# Nanobody variants against a Leptotrichia ADP-ribosyltransferase

Target ADP-ribosyltransferase: MTKNEIAKNINKTVKGIGRTIALDYKAEFKVGQILTAEKAESWTNGGEFIVETTRKYEYFLNCINEVDVHEVNYDLLSEAETEEDEKYAEEYYEVLGTDEDSYYEKEVLVPAGTKFEIISVADDSAFEEVGYCEITVKRI

Starting nanobody: QLQLVESGGGLVQAGGSMRLSCAASRNIRNLLNGWHRQAPGKQRELVAKIRGGGTYEADSVKGRFTISRDNTKNTVYLQMNSLKVEDTAVYYCAAFDPFGGQAYWGQGTQVTVSS

Backbone model:
């Protein structure tokens, strides 16, 4: 199975998902810009979802409306009743690069093709004041 | 609620070293933790930040200051080496929750570097 195939299995609608992008250079995010998920994307529903390091320019994308997602199931091994269930769970976690102990990440998958419009971009002073620049988006 | 308490500040000679500690009242591993400083008559500025396993130190202190975090003790550290008179400031520990835009600040600790 692939991450794109897993992400197509929509199981939850979530408002307020977030994603961090960290760069050594400033990005050119602008109000009205359309961002398209080229592949399934990992976002978080309010968890500790930072697998990347922080860098000079950290951006936090915050989606203000509802998005249909695949919420990661961290209980697949503990709920497994058959050998087939265990094999599915092991492949699922390997493909997603996660495990049952990573439940605090609250990972959700946004399917390929999902589009977001940038609604606001925080002022550049945010990098000095709070250490990251918030970008507010909405799903379209 | 999250409370942050800084310690380790004081008087130090130029060229000396000092370590600041920031004790948090609860788990902070999902927050962006930072050290900021404010010299008299100047705006508060970011000195260093840490999230996950990654760190960033401002250009003015890079190579001299190192931020670290011990998640088992809910504590963030700032190791300051090769201190200069211009490093004299009140140093603030901060934690930022990206969800909801919550900012938490300590009361600050004075660092004075004498020539």
């Amino acid at each position: 199975m692939t991450k794109n195939e897993i992400a197509k299995n929509i199981n939850k609608t979530v408002k307020g998902i977030g994603r961090t992008i960290a760069l050594d250079y400033k990005a050119e995010f602008k109000v009205g810009q359309i961002l398209t998920a080229e592949k399934a994307e990992s976002w978080t529903n309010g968890g500790e979802f930072i697998v990347e390091t922080t860098r000079k320019y950290e951006y936090f994308l915050n989606c203000i409306n509802e998005v249909d997602v695949h919420e990661v199931n961290y209980d697949l091994l503990s709920e497994a009743e058959t050998e087939e269930d265990e094999k599915y769970a092991e492949e699922y976690y390997e493909v997603l690069g996660t495990d049952e102990d990573s439940y605090y990440e609250k990972e959700v998958l946004v399917p390929a093709g999902t589009k977001f419009e940038i609604i606001s971009v925080a002022d550049d002073s945010a990098f000095e004041e709070v250490g990251y620049c918030e970008i507010t988006v909405k799903r379209i | 609620q999250l409370q942050l308490v800084e310690s380790g500040g004081g008087l130090v000679q130029a060229g000396g070293s000092m370590r600041l500690s920031c004790a948090a009242s609860r788990n902070i591993r999902n927050l962006l933790n930072g050290w900021h400083r404010q010299a008299p008559g100047k705006q508060r500025e970011l000195v260093a930040k840490i999230r996950g396993g990654g760190t960033y130190e401002a250009d003015s202190v890079k190579g001299r200051f190192t931020i670290s975090r011990d998640n088992t003790k809910n504590t963030v550290y700032l190791q300051m080496n090769s201190l200069k008179v211009e490093d004299t400031a009140v140093y603030y520990c901060a934690a930022f929750d990206p969800f909801g835009g919550q900012a938490y600040w300590g009361q600050g600790t004075q660092v004075t570097v004498s020539s």

The site spans the target's loop from Gly46 to Lys56, strands carrying Gly18, Thr20, Glu58 and Phe60, and the stretch from Glu128 to Tyr132. The nanobody's CDR1 meets target Glu48 and Tyr132, CDR2 lies along Thr54 to Glu58, CDR3 covers Phe60 and Val130, and the framework reaches Glu128.

Residues are numbered sequentially along each chain, not by an antibody scheme. All structures and outcomes here come from computation, not measurement.

## Gly54→Gln

What happens when this CDR2 glycine becomes glutamine?

Computed binding goes down sharply, and the starting design remains the current lead. Gly54 only grazes target Thr53 and Thr54, and with glutamine the nanobody cannot be placed reliably. The turn may need glycine's backbone freedom.

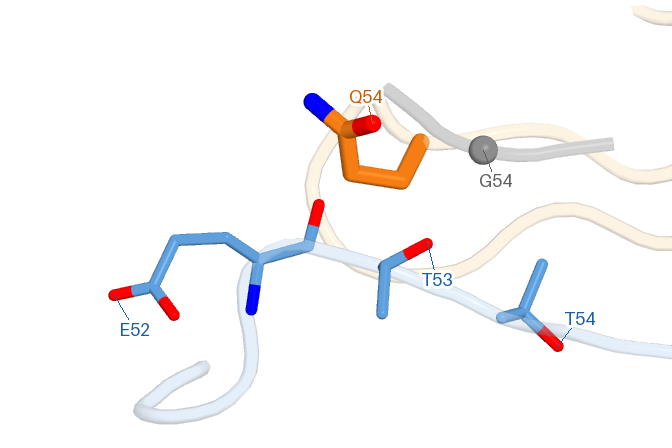
Gly54→Gln beside target Glu52, Thr53 and Thr54, with the old side chain gray, the new one orange and target residues blue. The close-ups each come from a single predicted structure, whose polar contacts are dashed; only those that persist from model to model count as bonds in the text.

## Asn30→His

How does histidine compare with asparagine in CDR1?

It is superior by the score, and this candidate becomes the current lead. Both residues rest against target Glu48, while the binder's neighboring Arg29 gains contact with target Ile50. The benefit may come from how the loop settles.

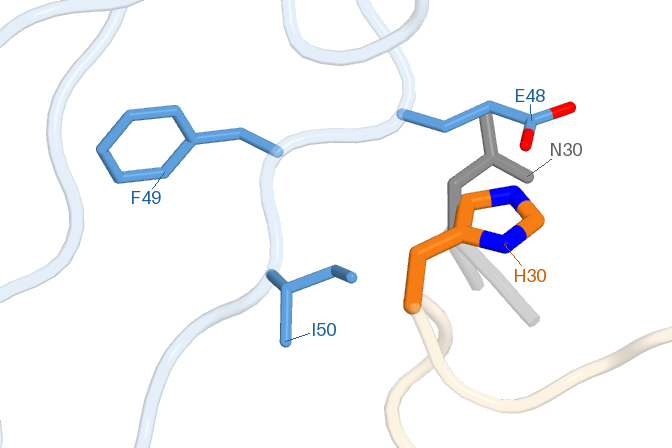
Asn30→His with target Glu48, Phe49 and Ile50.

## His30→Gly/Pro98→Met/Gly100→Ser

What if that histidine becomes glycine while CDR3 takes methionine and serine?

Computed binding goes up, and all three edits carry forward. Met98 keeps proline's contacts with target Phe60 and Tyr132 and also reaches Glu58, plausibly because a flexible, nonpolar chain fits well among aromatic rings. Gly30 hardly meets target Glu48, and position 100 has no lasting contact before or after.

Elsewhere, binder Arg29 trades target Ile50 for a salt bridge to Glu48, and binder Arg51 gains a hydrogen bond to target Thr20. No single edit can take the credit.

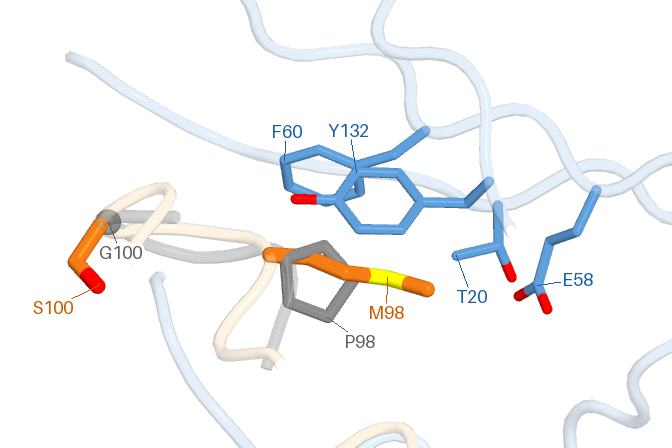
Pro98→Met/Gly100→Ser with target Thr20, Glu58, Phe60 and Tyr132.

## Tyr56→Phe

Does the hydroxyl of this CDR2 tyrosine matter?

Without it, the candidate is inferior to the current lead by the score. The ring still lies against target Arg55 and Lys56 and adds Thr54. Binder Arg51 loses its hydrogen bond to the backbone of target Phe49, but other polar contacts appear, so the contacts give no clear explanation.

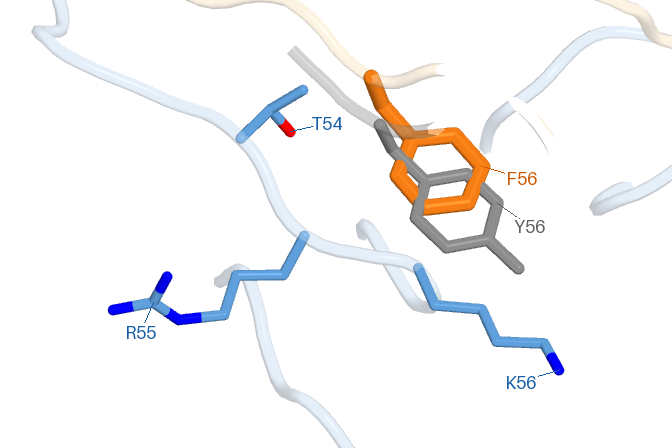
Tyr56→Phe beside target Thr54, Arg55 and Lys56.

## Arg29→Asp/Met98→Arg/Phe99→Trp

What comes of reversing a CDR1 charge while putting arginine and tryptophan in CDR3?

Computed binding is about level, and the current lead stays. Asp29 gives up arginine's salt bridge to target Glu48. Arg98 keeps target Phe60 and Tyr132, loses Glu58 and hydrogen-bonds to Thr20, which binder Arg51 releases. Trp99 adds target Ile17 to phenylalanine's contacts. Gains and losses may be cancelling.

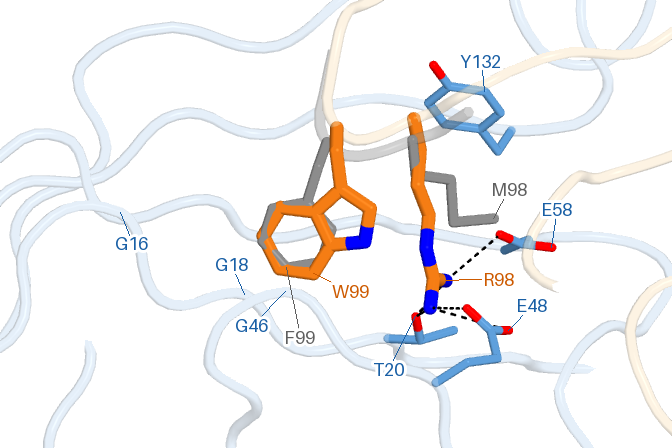
Met98→Arg/Phe99→Trp with target Gly18, Thr20, Gly46, Glu58 and Tyr132.

## Phe96→Trp

How does a larger ring fare at position 96 of CDR3?

It is far inferior by the score. Phenylalanine sits against target Val130, and tryptophan touches both Val130 and Tyr132. The added contact does not explain the drop, though the bulkier ring may be awkward to accommodate.

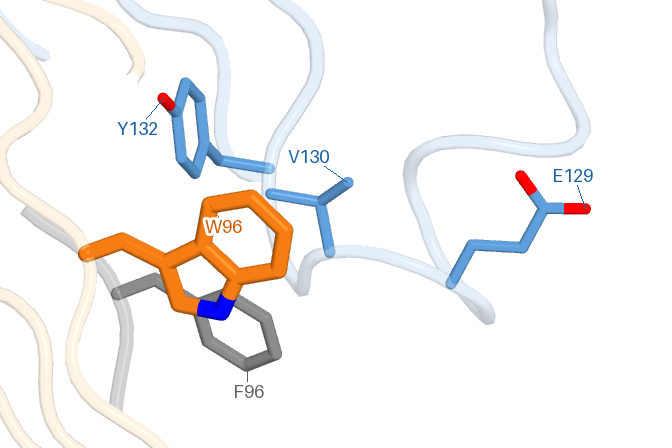
Phe96→Trp near target Glu129, Val130 and Tyr132.

## Lys49→Tyr/Arg51→Leu/Asp97→Tyr

What if three charged residues in CDR2 and CDR3 become neutral?

Computed binding goes down steeply, and no dependable pose emerges. In the current lead, Lys49 hydrogen-bonds to target Thr54 and the backbones of Arg55 and Gly131. Arg51 pairs with target Glu58 and bonds to Thr20, whereas Asp97 only brushes target Tyr132. Losing the CDR2 polar network is a likely cause, though the edits are not separated.

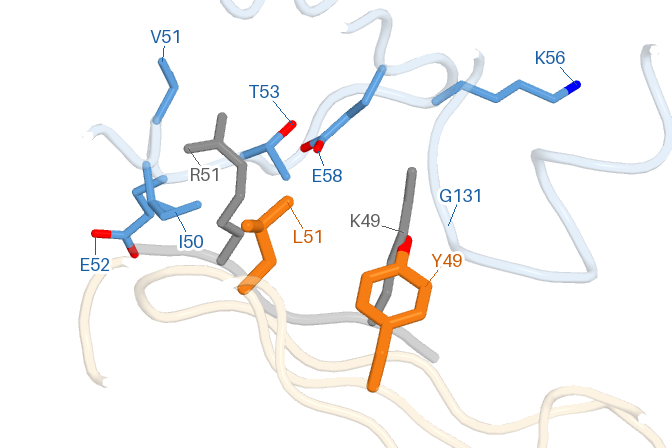
Lys49→Tyr/Arg51→Leu with target Ile50 to Thr53, Lys56, Glu58 and Gly131.

## Leu32→Ile/Phe96→Ile/Phe99→Arg

What do two isoleucines and an arginine do in CDR1 and CDR3?

The candidate is far inferior by the score, and its placement is uncertain. In the current lead, Leu32 covers target Gly131 and Tyr132, Phe96 meets target Val130, and Phe99 lies over target Gly18, Thr44, Gly46 and Phe60. Reshaping two nonpolar contacts and putting a charge into the third probably spoils the fit.

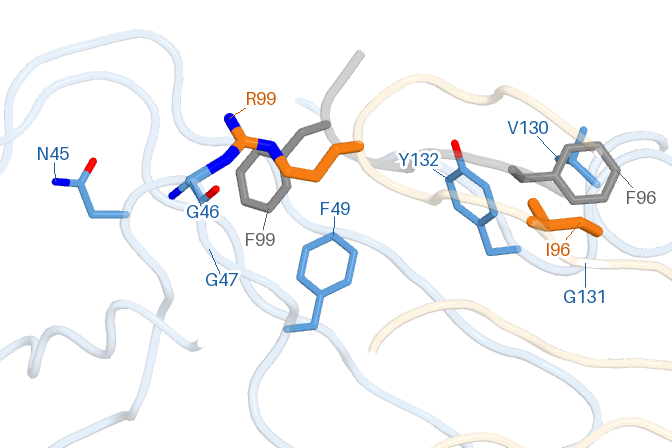
Phe96→Ile/Phe99→Arg with target Gly46, Phe49, Val130 and Tyr132.

## Leu32→Val

What is the effect of valine in place of this CDR1 leucine?

Computed binding goes down. Valine keeps target Tyr132 but no longer reaches Gly131, suggesting that leucine's length is useful. Polar contacts also rearrange: binder Arg29 loses its salt bridge to target Glu48, while binder Lys49 gains one to target Glu58.

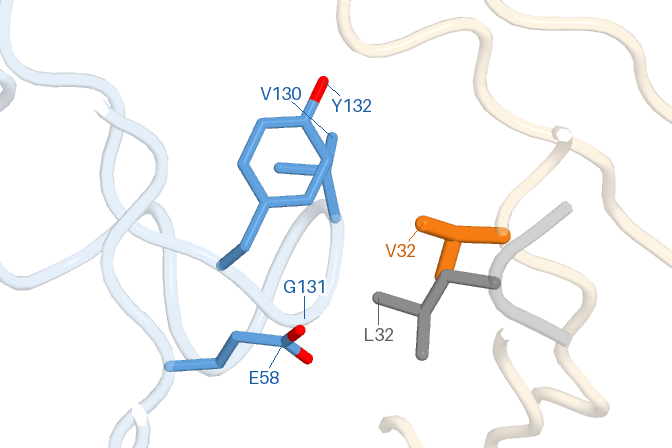
Leu32→Val with target Glu58, Val130, Gly131 and Tyr132.

## Arg51→Lys

Are arginine and lysine interchangeable at this CDR2 position?

Lysine is inferior by the score. It preserves the salt bridge to target Glu58 and the hydrogen bond to Thr20, but loses the packing against Thr20 and the bond to the backbone of Phe49. Charge alone seems insufficient, since arginine's broad guanidinium group can serve more partners at once.

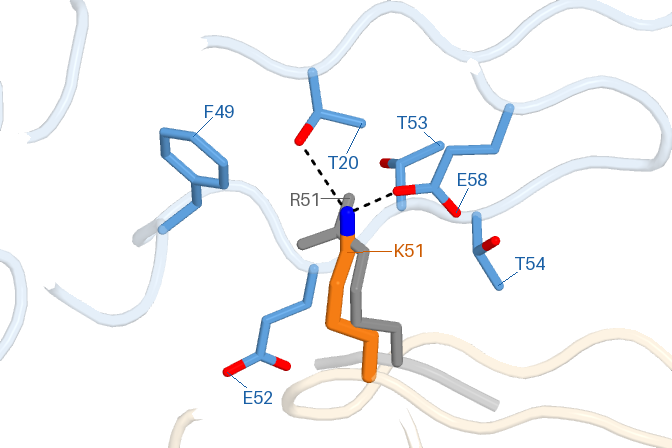
Arg51→Lys among target Thr20, Phe49, Thr54 and Glu58.

## Arg51→Lys/Gly54→Ser/Met98→Arg

How does that lysine do alongside serine in CDR2 and arginine in CDR3?

Computed binding goes down a long way, leaving no trustworthy pose. In the current lead, Arg51 and Met98 both contact target Glu58, and Gly54 skims target Thr53 and Thr54. Lysine already costs something alone, and the other edits probably add to that cost.

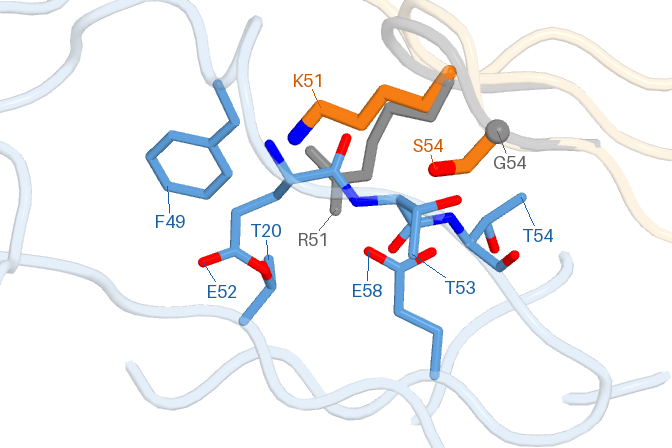
Arg51→Lys/Gly54→Ser laid onto the earlier design's pose, with target Thr20, Phe49, Thr53, Thr54 and Glu58.

## Ile50→Pro/Arg51→Lys/Gly54→Ser

And if the lysine and serine come with a CDR2 proline?

This candidate is also far inferior by the score, with no reliable placement. Ile50 makes only glancing contact with target Thr54, but proline removes a backbone hydrogen-bond donor and could distort the strand between binder positions 49 and 51. Its share of the loss is unknown.

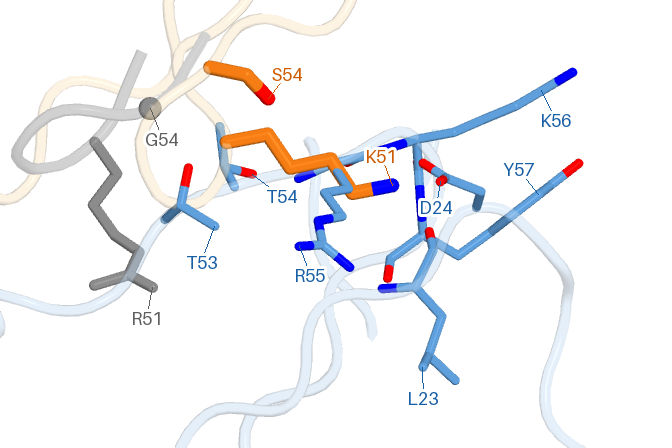
Arg51→Lys/Gly54→Ser laid onto the earlier design's pose, with target Leu23, Asp24 and Thr53 to Tyr57.

## Phe99→Trp

What does tryptophan at position 99 of CDR3 do by itself?

Computed binding goes up, making this candidate the current lead. Trp99 retains phenylalanine's contacts with target Gly18, Thr44, Gly46 and Phe60, adds Ile17 and Phe49, and hydrogen-bonds to the backbone of Gly47. Glycines leave the target's backbone exposed, which appears to suit a broad ring carrying an NH donor.

The result suggests that Arg29→Asp/Met98→Arg together offset this benefit earlier.

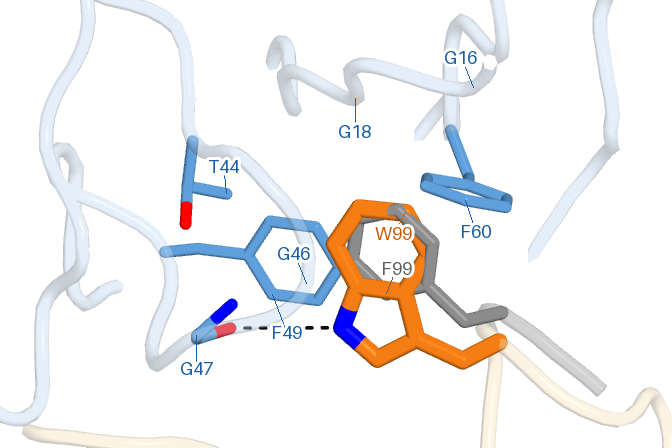
Phe99→Trp with target Gly18, Thr44, Gly46, Gly47, Phe49 and Phe60.

## Gly54→Phe

How does the CDR2 turn respond to an aromatic ring?

By the score, the candidate is far inferior to the current lead. Phenylalanine presses against target Glu52 and Thr53, which glycine scarcely reaches. However, binder Lys49 and Arg51 lose hydrogen bonds to the backbones of target Lys56 and Val51, respectively. As with glutamine, a side chain here may disturb the loop's shape.

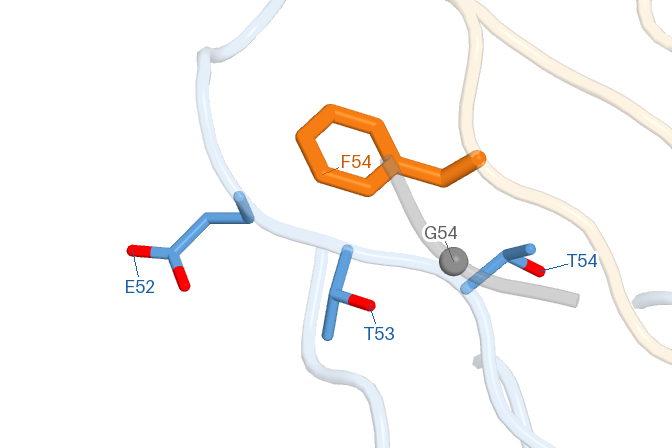
Gly54→Phe beside target Glu52, Thr53 and Thr54.

## Leu32→Ile/Gly52→Arg/Gly53→Gln

What if the other two glycines of that turn gain side chains, with isoleucine in CDR1?

Computed binding goes down heavily. Arg52 forms salt bridges with target Glu52 and Glu105 and a hydrogen bond to Tyr104, where glycine had little contact. But Gln53 merely rests on target Glu52, losing glycine's backbone-to-backbone hydrogen bond, and Ile32 gives up leucine's close fit against target Gly131 and Tyr132. The new charge pairs apparently cannot make up for these losses.

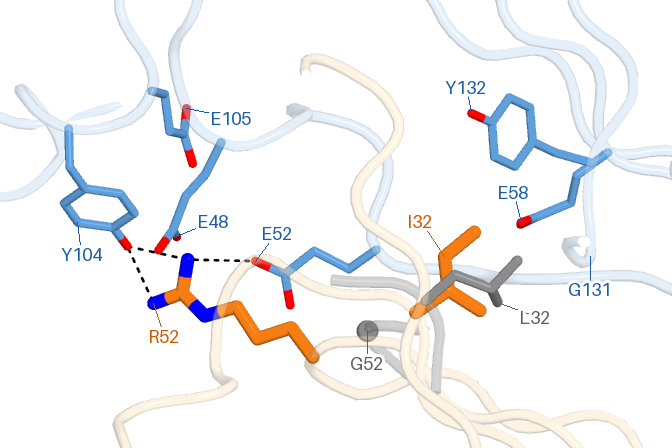
Leu32→Ile/Gly52→Arg with target Glu52, Tyr104, Glu105, Gly131 and Tyr132.

## Asn30→Gly/Pro98→Met/Phe99→Trp/Gly100→Ser

Which design ranks highest overall?

The one carrying these four edits is far superior to the start by the score, and its interface is predicted with confidence.

Final nanobody: QLQLVESGGGLVQAGGSMRLSCAASRNIRGLLNGWHRQAPGKQRELVAKIRGGGTYEADSVKGRFTISRDNTKNTVYLQMNSLKVEDTAVYYCAAFDMWSGQAYWGQGTQVTVSS

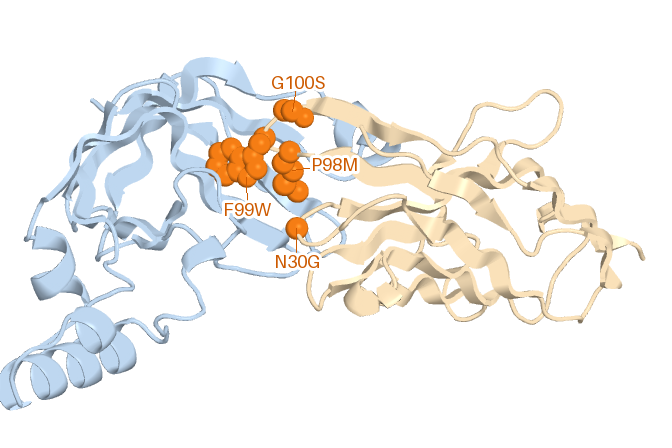
The whole final complex, with the target pale blue, the binder pale orange and side chains that differ from the start as orange spheres.

What does this target want from a binder?

In CDR3, the predictions favor tryptophan at 99, spread over the glycine-rich patch beside target Phe60. Methionine at 98 fits against the target's aromatic rings, though its benefit is not separated from those of binder Gly30 and Ser100. Around target Val130 to Tyr132, size seems to matter: binder Leu32 is preferred to valine, and Phe96 to tryptophan.

In CDR2, they favor a polar network, with Lys49 bonding to the target's backbone, Arg51 engaging target Glu58 and Thr20, and tyrosine retained at 56. The best design also keeps binder glycines 52 to 54, and Arg29 paired with target Glu48.

The predictions argue against a side chain at binder position 54, lysine at 51, and the combined edits that strip CDR2's charges or replace CDR3's aromatic rings. Extra contacts alone are a poor guide, since several candidates gain them while computed binding goes down.